# Side-chain swaps in a minibinder against KhpA

KhpA is a bacterial RNA-binding protein. The site examined here lay mainly on two of its helices, where hydrophobic side chains were bordered by hydroxyl-bearing and basic ones.

Target sequence: MNENADQAFVETVVKAIVDHPDDVKTNRSVDEMGVLIELTVNPEDMGKIIGKEGRTAKSIRTLLRVLGAKNNARVNLKIIEPEGGKEVKATEETPAESPAEEKSLEEGQATEVV

Starting minibinder, 71 residues: SKPEDERLLRDIEVVLGYLASIIKRGTAGDPREARRAVRRFASLVYNEFARDDDDVSRQFNRIVRRILARI

Folding the sequences together gives this model.
Amino acid sequence: MNENADQAFVETVVKAIVDHPDDVKTNRSVDEMGVLIELTVNPEDMGKIIGKEGRTAKSIRTLLRVLGAKNNARVNLKIIEPEGGKEVKATEETPAESPAEEKSLEEGQATEVV
Amino acid sequence: SKPEDERLLRDIEVVLGYLASIIKRGTAGDPREARRAVRRFASLVYNEFARDDDDVSRQFNRIVRRILARI
């Protein structure tokens, strides 16, 4: 039985889609808003996990919604941007540049991560 | 089964079918590898969604069989 079935599901699906499955990483956290799964992939695979018009990412989110429905949990997927995303190359992006955090929290259209 | 479960099953079929087509392209059209990957995903969904309800399990397995047959 999977302890974190939502996380295991994301890793399994994404690894089957991308060209660099060994670079797939997930980070799971839980708060008042529900479960957050942060997904990191090889930058060359970003297009594959997003898909045309975001269709692939939307499909993964739909399956997470189905899994969350059975467990009375809201599961959110955040795809970490390799250049602007801190998780993949997080050396300079994490310095106390508080505006970066504010910019990340803005409803910036540039990323389409959510 | 409940009406909500039937809606979720329809969503599952649409999404798994779409993901299966992506996987098929990614495995250079090798149907054995594509089917193996789809079975892995389906097993995870089955264990979390369908396992505890016989009617839901039958419908889910029917969906998976249809998807695998198209590969």

Binder helix 1 ran along the target from Arg55 to Val66 and reached across to Val13, Ala16 and Ile17. Binder helix 2 met the target between Ala5 and Val13, and also at Val66 and Leu67.

All structures and binding effects described here were predicted, not measured. Each variant was compared with the reference, the best design up to that point, which was initially the starting minibinder.

## Tyr18Ala

Tyr18Ala was classified as affinity-reducing in the predictions. On binder helix 1, Tyr18 had lain against target Arg55, Thr56 and Ser59 and hydrogen-bonded to Thr56. Alanine lacks both ring and hydroxyl, a plausible cost, although the variant could not be placed reliably on the target.

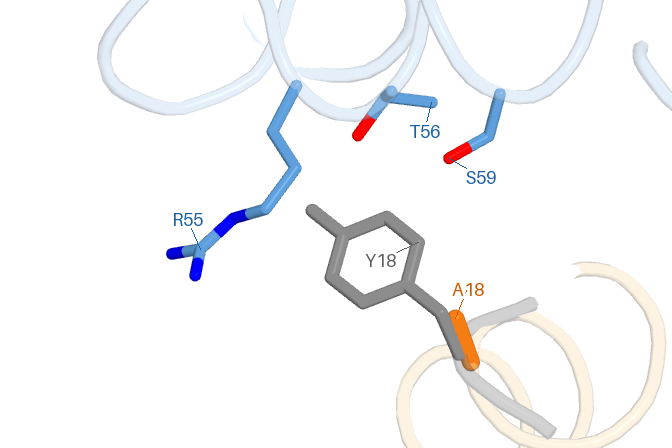
Tyr18Ala overlaid on the reference pose, with the old side chain gray, the new one orange, and target Arg55, Thr56 and Ser59 blue. These views use one predicted model apiece and draw its polar contacts as dashes; only those that persist from model to model count as bonds in the text.

## Tyr18Trp

Tyr18Trp appeared to compromise predicted binding severely. Tryptophan kept an aromatic ring but added bulk and lacked the hydroxyl that could pair with target Thr56. Its contacts were uncertain, but aromatic character alone seemed insufficient here.

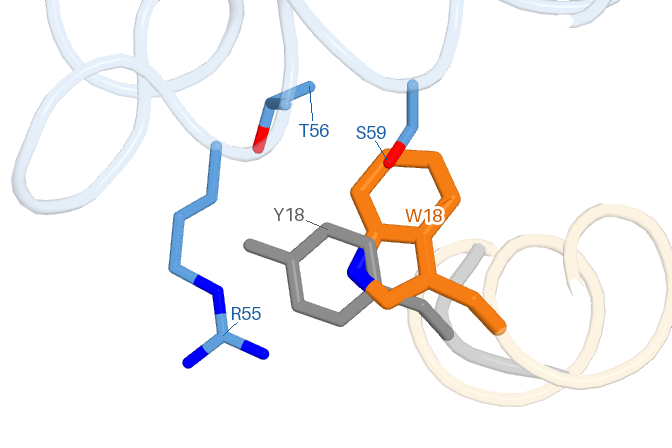
Tyr18Trp beside target Arg55, Thr56 and Ser59.

## Phe41Arg

The expected effect of Phe41Arg was much weaker binding. Phe41, on binder helix 2, had rested on target Val13. No dependable complex emerged with arginine, whose charge would probably be costly to bury against that nonpolar surface.

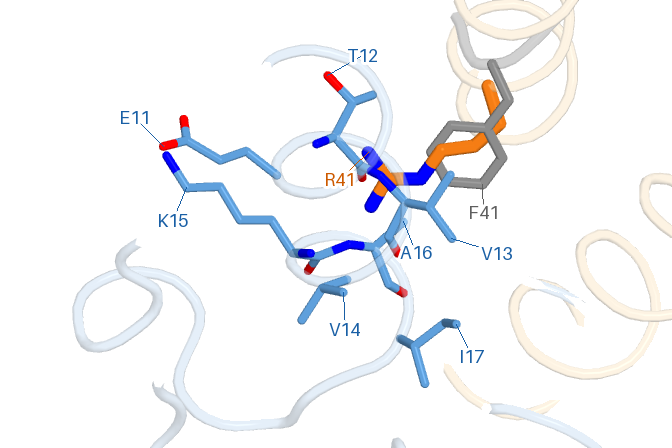
Phe41Arg overlaid on the reference pose, with target residues Glu11 to Ile17.

## Leu16Asn

The predictions classed Leu16Asn as strongly affinity-reducing. Leu16 of binder helix 1 had only grazed target Leu63, and the variant's placement was unresolved, so contacts did little to explain the loss. Asparagine, polar and a poor helix former, may have unsettled the binder itself.

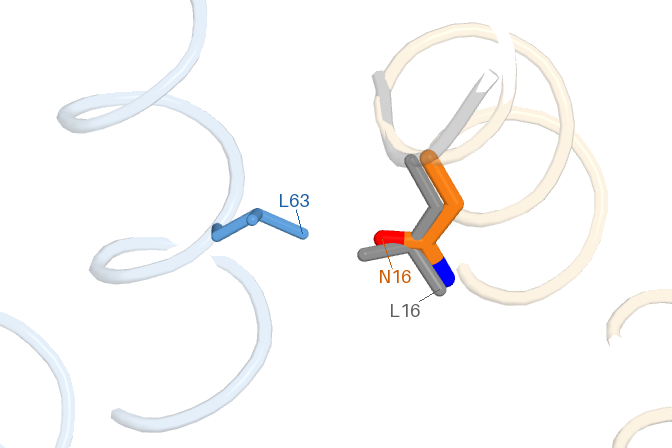
Leu16Asn overlaid on the reference pose, near target Leu63.

## Ile23Tyr

In the models, Ile23Tyr appeared to impair binding greatly. Ile23, late in binder helix 1, had sat against the small target residue Ala16. A long aromatic side chain may not have fitted there, though no trustworthy arrangement was obtained to confirm this.

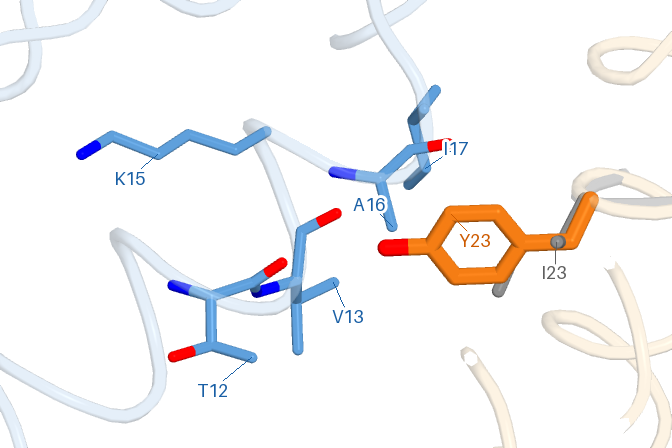
Ile23Tyr overlaid on the reference pose, with target Ala16 and its neighbours.

## Glu48Val

Glu48Val was predicted to make binding weaker. Glu48 of binder helix 2 had contacted target Ala5 and Leu67, presumably through its methylene groups. The variant's geometry was uncertain, but valine, though more hydrophobic, has less reach and suits a helix less well.

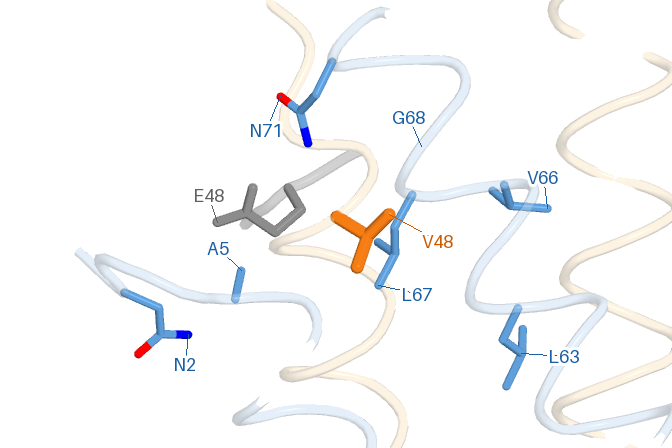
Glu48Val overlaid on the reference pose, with target residues including Ala5 and Leu67.

## Val15Leu

Val15Leu received a computed classification of strongly affinity-reducing. Val15, midway along binder helix 1, had nestled among target Ser59, Thr62 and Leu63. Leucine gave no well-defined complex; its extra nonpolar bulk may have been awkward in this partly polar setting.

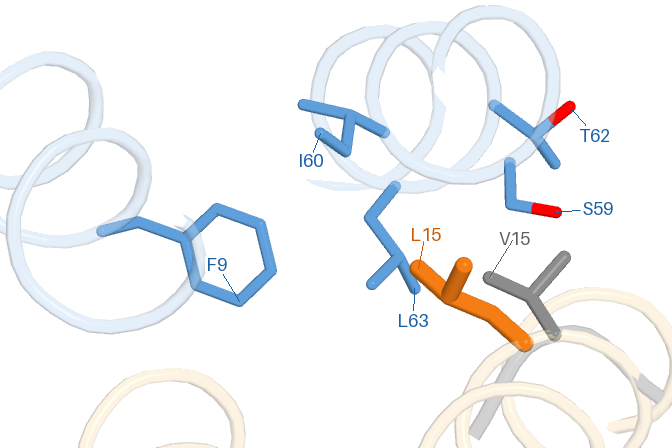
Val15Leu overlaid on the reference pose, with target residues including Ser59, Thr62 and Leu63.

## Tyr18Val

Tyr18Val appeared to undermine modelled binding severely, and the binder's position became uncertain. Valine could not reproduce the tyrosine's hydrogen bond to target Thr56, and a wholly nonpolar side chain may have been a poor match for the surface around Arg55 and Ser59.

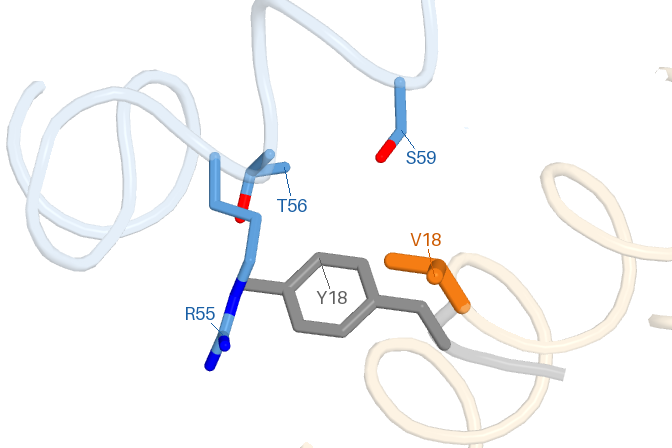
Tyr18Val beside target Arg55, Thr56 and Ser59.

## Val15Glu

The predicted effect of Val15Glu was much stronger binding. Glutamate kept the valine's contacts with target Ser59, Thr62 and Leu63, and added a salt bridge to Arg55 and hydrogen bonding to Ser59, including a backbone interaction. These gains apparently outweighed a lost contact between binder Ile22 and target Thr56. The variant became the reference, and Glu15 was carried forward.

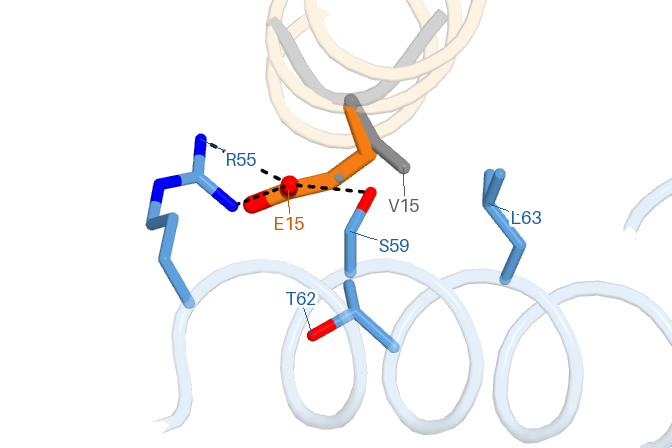
Val15Glu among target Arg55, Ser59, Thr62 and Leu63.

## Ala37Ile

Ala37Ile was classified as affinity-neutral in the predictions. Ala37 of binder helix 2 had just brushed target Thr12 and Ala16, whereas isoleucine settled against Ala16. The closer contact brought no evident advantage, and the swap was not kept.

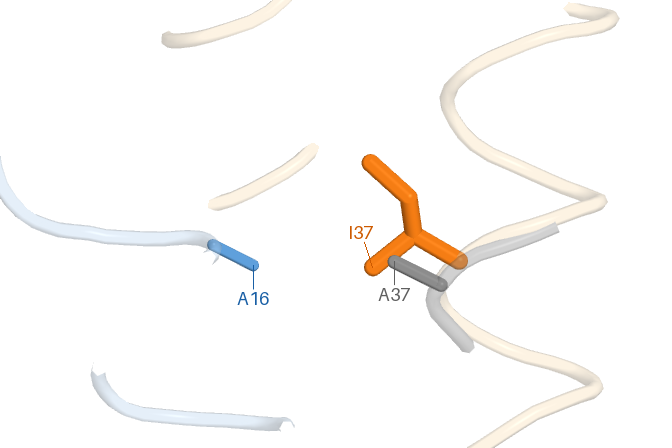
Ala37Ile beside target Ala16.

## Phe49Val

Phe49Val appeared to be neutral for predicted binding. From binder helix 2, both side chains reached target Val66, suggesting that a modest hydrophobic group sufficed. The reference retained Phe49.

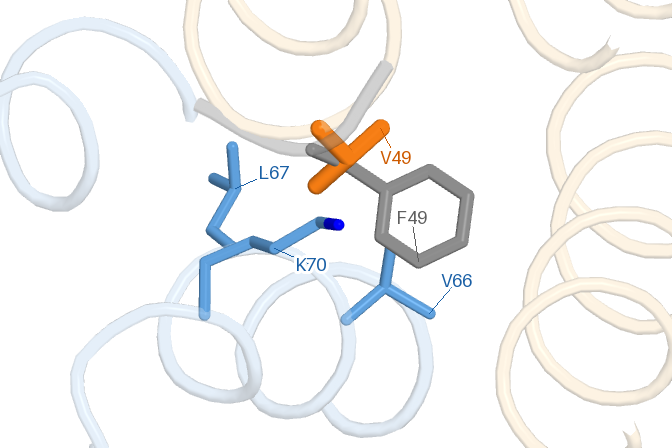
Phe49Val with target Val66, Leu67 and Lys70.

## Tyr18Asp

Binding was expected to weaken with Tyr18Asp. Aspartate gave up the tyrosine's contacts with target Arg55 and Thr56 and only skimmed Ser59, forming no salt bridge despite the nearby arginine. Binder Ile22 regained its contact with target Thr56, but this apparently did not compensate.

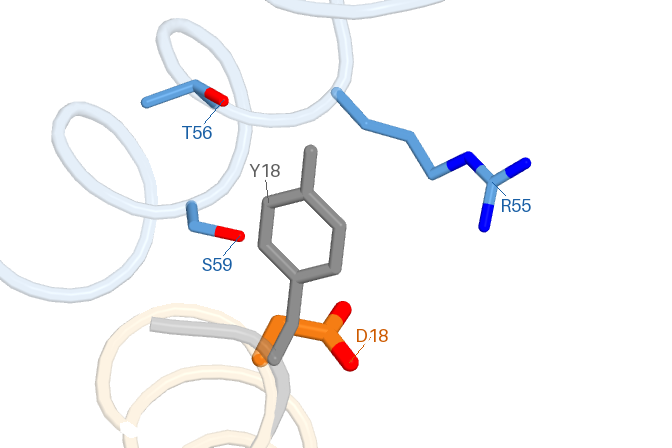
Tyr18Asp beside target Arg55, Thr56 and Ser59.

## Glu15Arg

The computed classification of Glu15Arg was affinity-neutral. Arginine lost the salt bridge to target Arg55 and the hydrogen bonding to Ser59, but still lay against Ser59, Thr62 and Leu63, and also met the like-charged Lys58. Binder Tyr18 lost its hydrogen bond to target Thr56.

The contacts did not readily explain this tolerance. A flexible chain with a polar tip may have mattered more than the sign of its charge. Glu15 stayed in the reference.

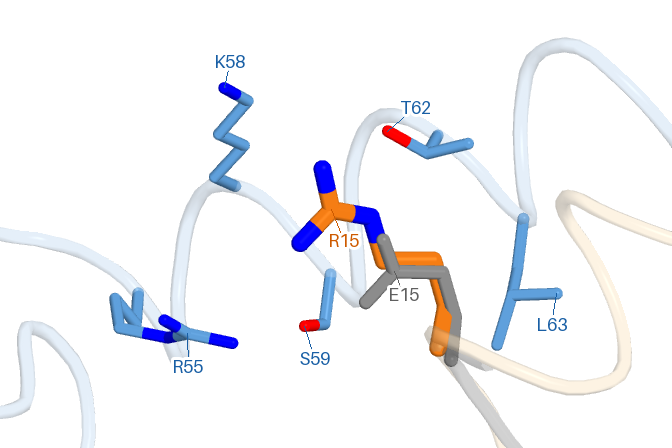
Glu15Arg among target Arg55, Lys58, Ser59, Thr62 and Leu63.

## Tyr18Thr

Tyr18Thr appeared to leave modelled binding about the same, and was not kept. Threonine retained only the contact with target Arg55, while binder Ile22 again reached target Thr56. The tyrosine's ring and hydrogen bond thus seemed dispensable, at least alongside binder Glu15. Threonine's hydroxyl may have suited this polar surface better than the similarly shaped valine did, but Tyr18Val had been made in the Val15 background, which prevented a direct comparison.

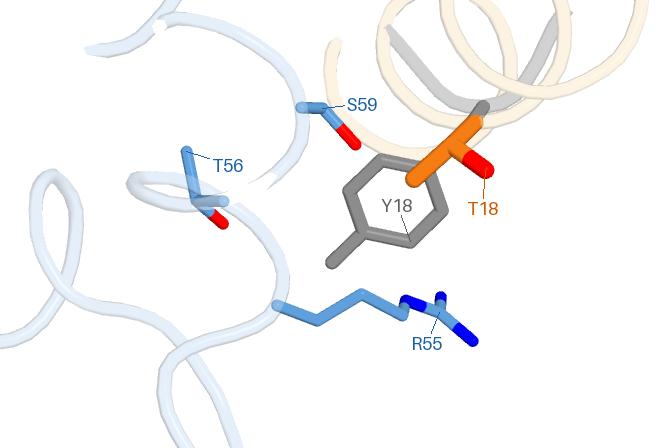
Tyr18Thr beside target Arg55, Thr56 and Ser59.

## Glu15Trp

The expected effect of Glu15Trp was far weaker binding. Tryptophan touched target Lys58, Ser59, Thr62 and Leu63, but the glutamate's polar interactions were lost, as was the hydrogen bond from binder Tyr18. Target Arg65 gained a salt bridge with binder Asp11 and a like-charged neighbour in binder Arg7. Since arginine at position 15 had been tolerated with similar contacts, the rigid, largely nonpolar ring was the likelier problem.

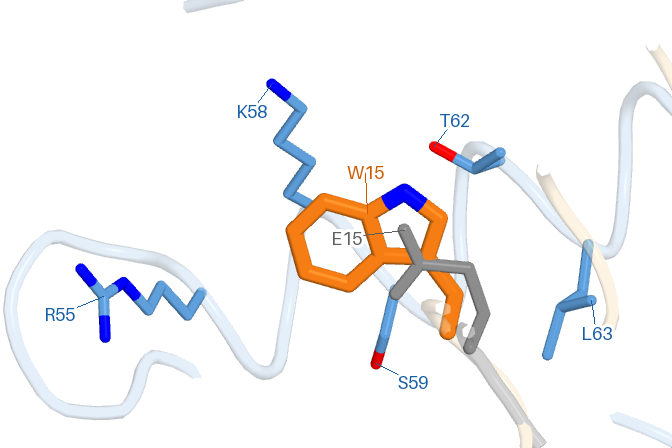
Glu15Trp among target Arg55, Lys58, Ser59, Thr62 and Leu63.

## Leu19His

The predictions classed Leu19His as strongly affinity-reducing. Leu19 of binder helix 1 had spanned the two target helices, touching Val13 and Ser59. Histidine kept both contacts, reached target Ile60 and hydrogen-bonded to Ser59, so lost contacts could not account for the result. Burying a polar ring beside Val13 and Ile60 may have cost more than the hydrogen bond returned.

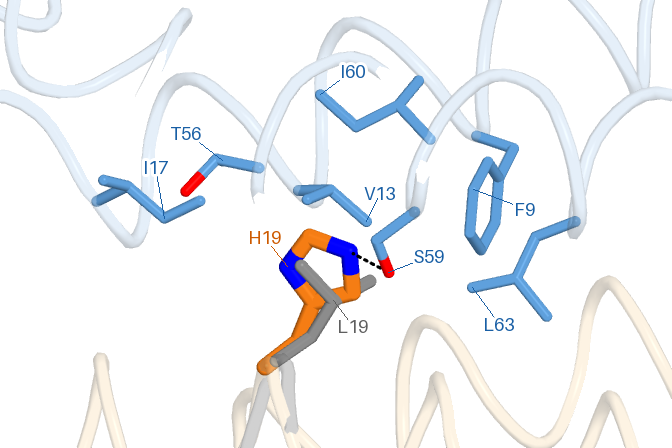
Leu19His with target residues including Val13, Ser59 and Ile60.

## Gly26Val

Gly26Val appeared to boost predicted binding. Gly26, toward the end of binder helix 1, had made no consistent contact with the target, whereas valine lightly brushed target Ala16 and Ile17. Binder Asp11 also gained a salt bridge to target Arg65, and binder Ile22 recovered its contact with target Thr56. With so little direct contact, the benefit may have come partly from a better seating of the whole helix. This variant became the reference, carrying both Glu15 and Val26.

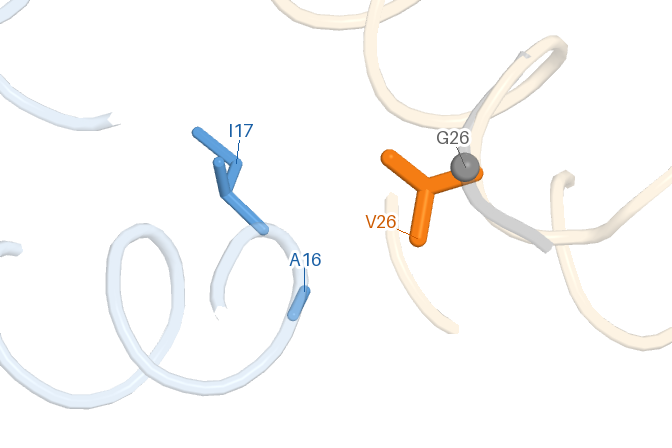
Gly26Val near target Ala16 and Ile17, with the earlier binder overlaid on the variant's pose.

## Phe41Met

With Phe41Met, binding was predicted to be neither stronger nor weaker. In the reference, Phe41 lay against target Phe9, Thr12 and Val13; methionine kept only Val13. Binder Leu19 gained a contact with target Ile60, while binder Glu15 lost its backbone hydrogen bond with target Ser59, and binder Tyr18 lost its hydrogen bond to target Thr56 and its contact with Ser59. Taken with Phe41Arg, this suggested that the position needed hydrophobicity more than a ring. Phe41 was retained.

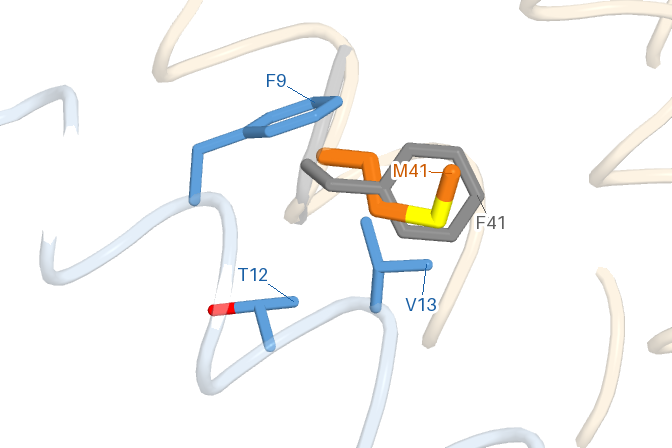
Phe41Met beside target Phe9, Thr12 and Val13.

## Val15Glu + Gly26Val

The best design overall was Val15Glu + Gly26Val, which was predicted to bind far more strongly than the starting minibinder, through a confidently modelled interface.

Final sequence: SKPEDERLLRDIEVELGYLASIIKRVTAGDPREARRAVRRFASLVYNEFARDDDDVSRQFNRIVRRILARI

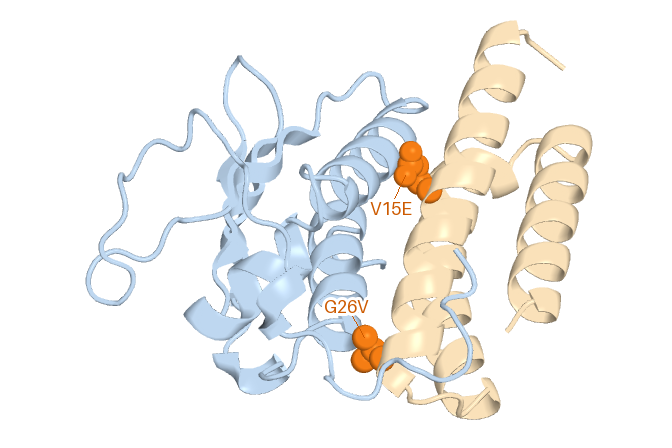
The whole final complex, with the target pale blue, the binder pale orange, and the side chains from Val15Glu + Gly26Val as orange spheres.

The predictions favored a hydrophobic centre with a polar border. Binder Leu19, Phe41, Leu44 and Val45 covered the surface around target Phe9 and Val13, binder Ile22 and Ile23 met target Ile17 and Ala16, and binder Leu8, Ile12 and Phe49 gathered around target Val66. At the border, binder Asp5, Asp11 and Glu15 paired with target Lys70, Arg65 and Arg55, respectively.

On the binder, the models preferred a flexible, charged side chain at position 15, where glutamate and arginine fared alike, and valine over glycine at 26. Tyrosine or threonine served at 18, phenylalanine or methionine at 41, and either a smaller or a larger hydrophobic residue at 37 and 49. The predictions argued against polar or charged replacements at 16, 19 and 41, large nonpolar groups at 15, tyrosine at 23 and valine at 48. At position 18, they disfavored aspartate and, at least alongside Val15, alanine, valine and tryptophan.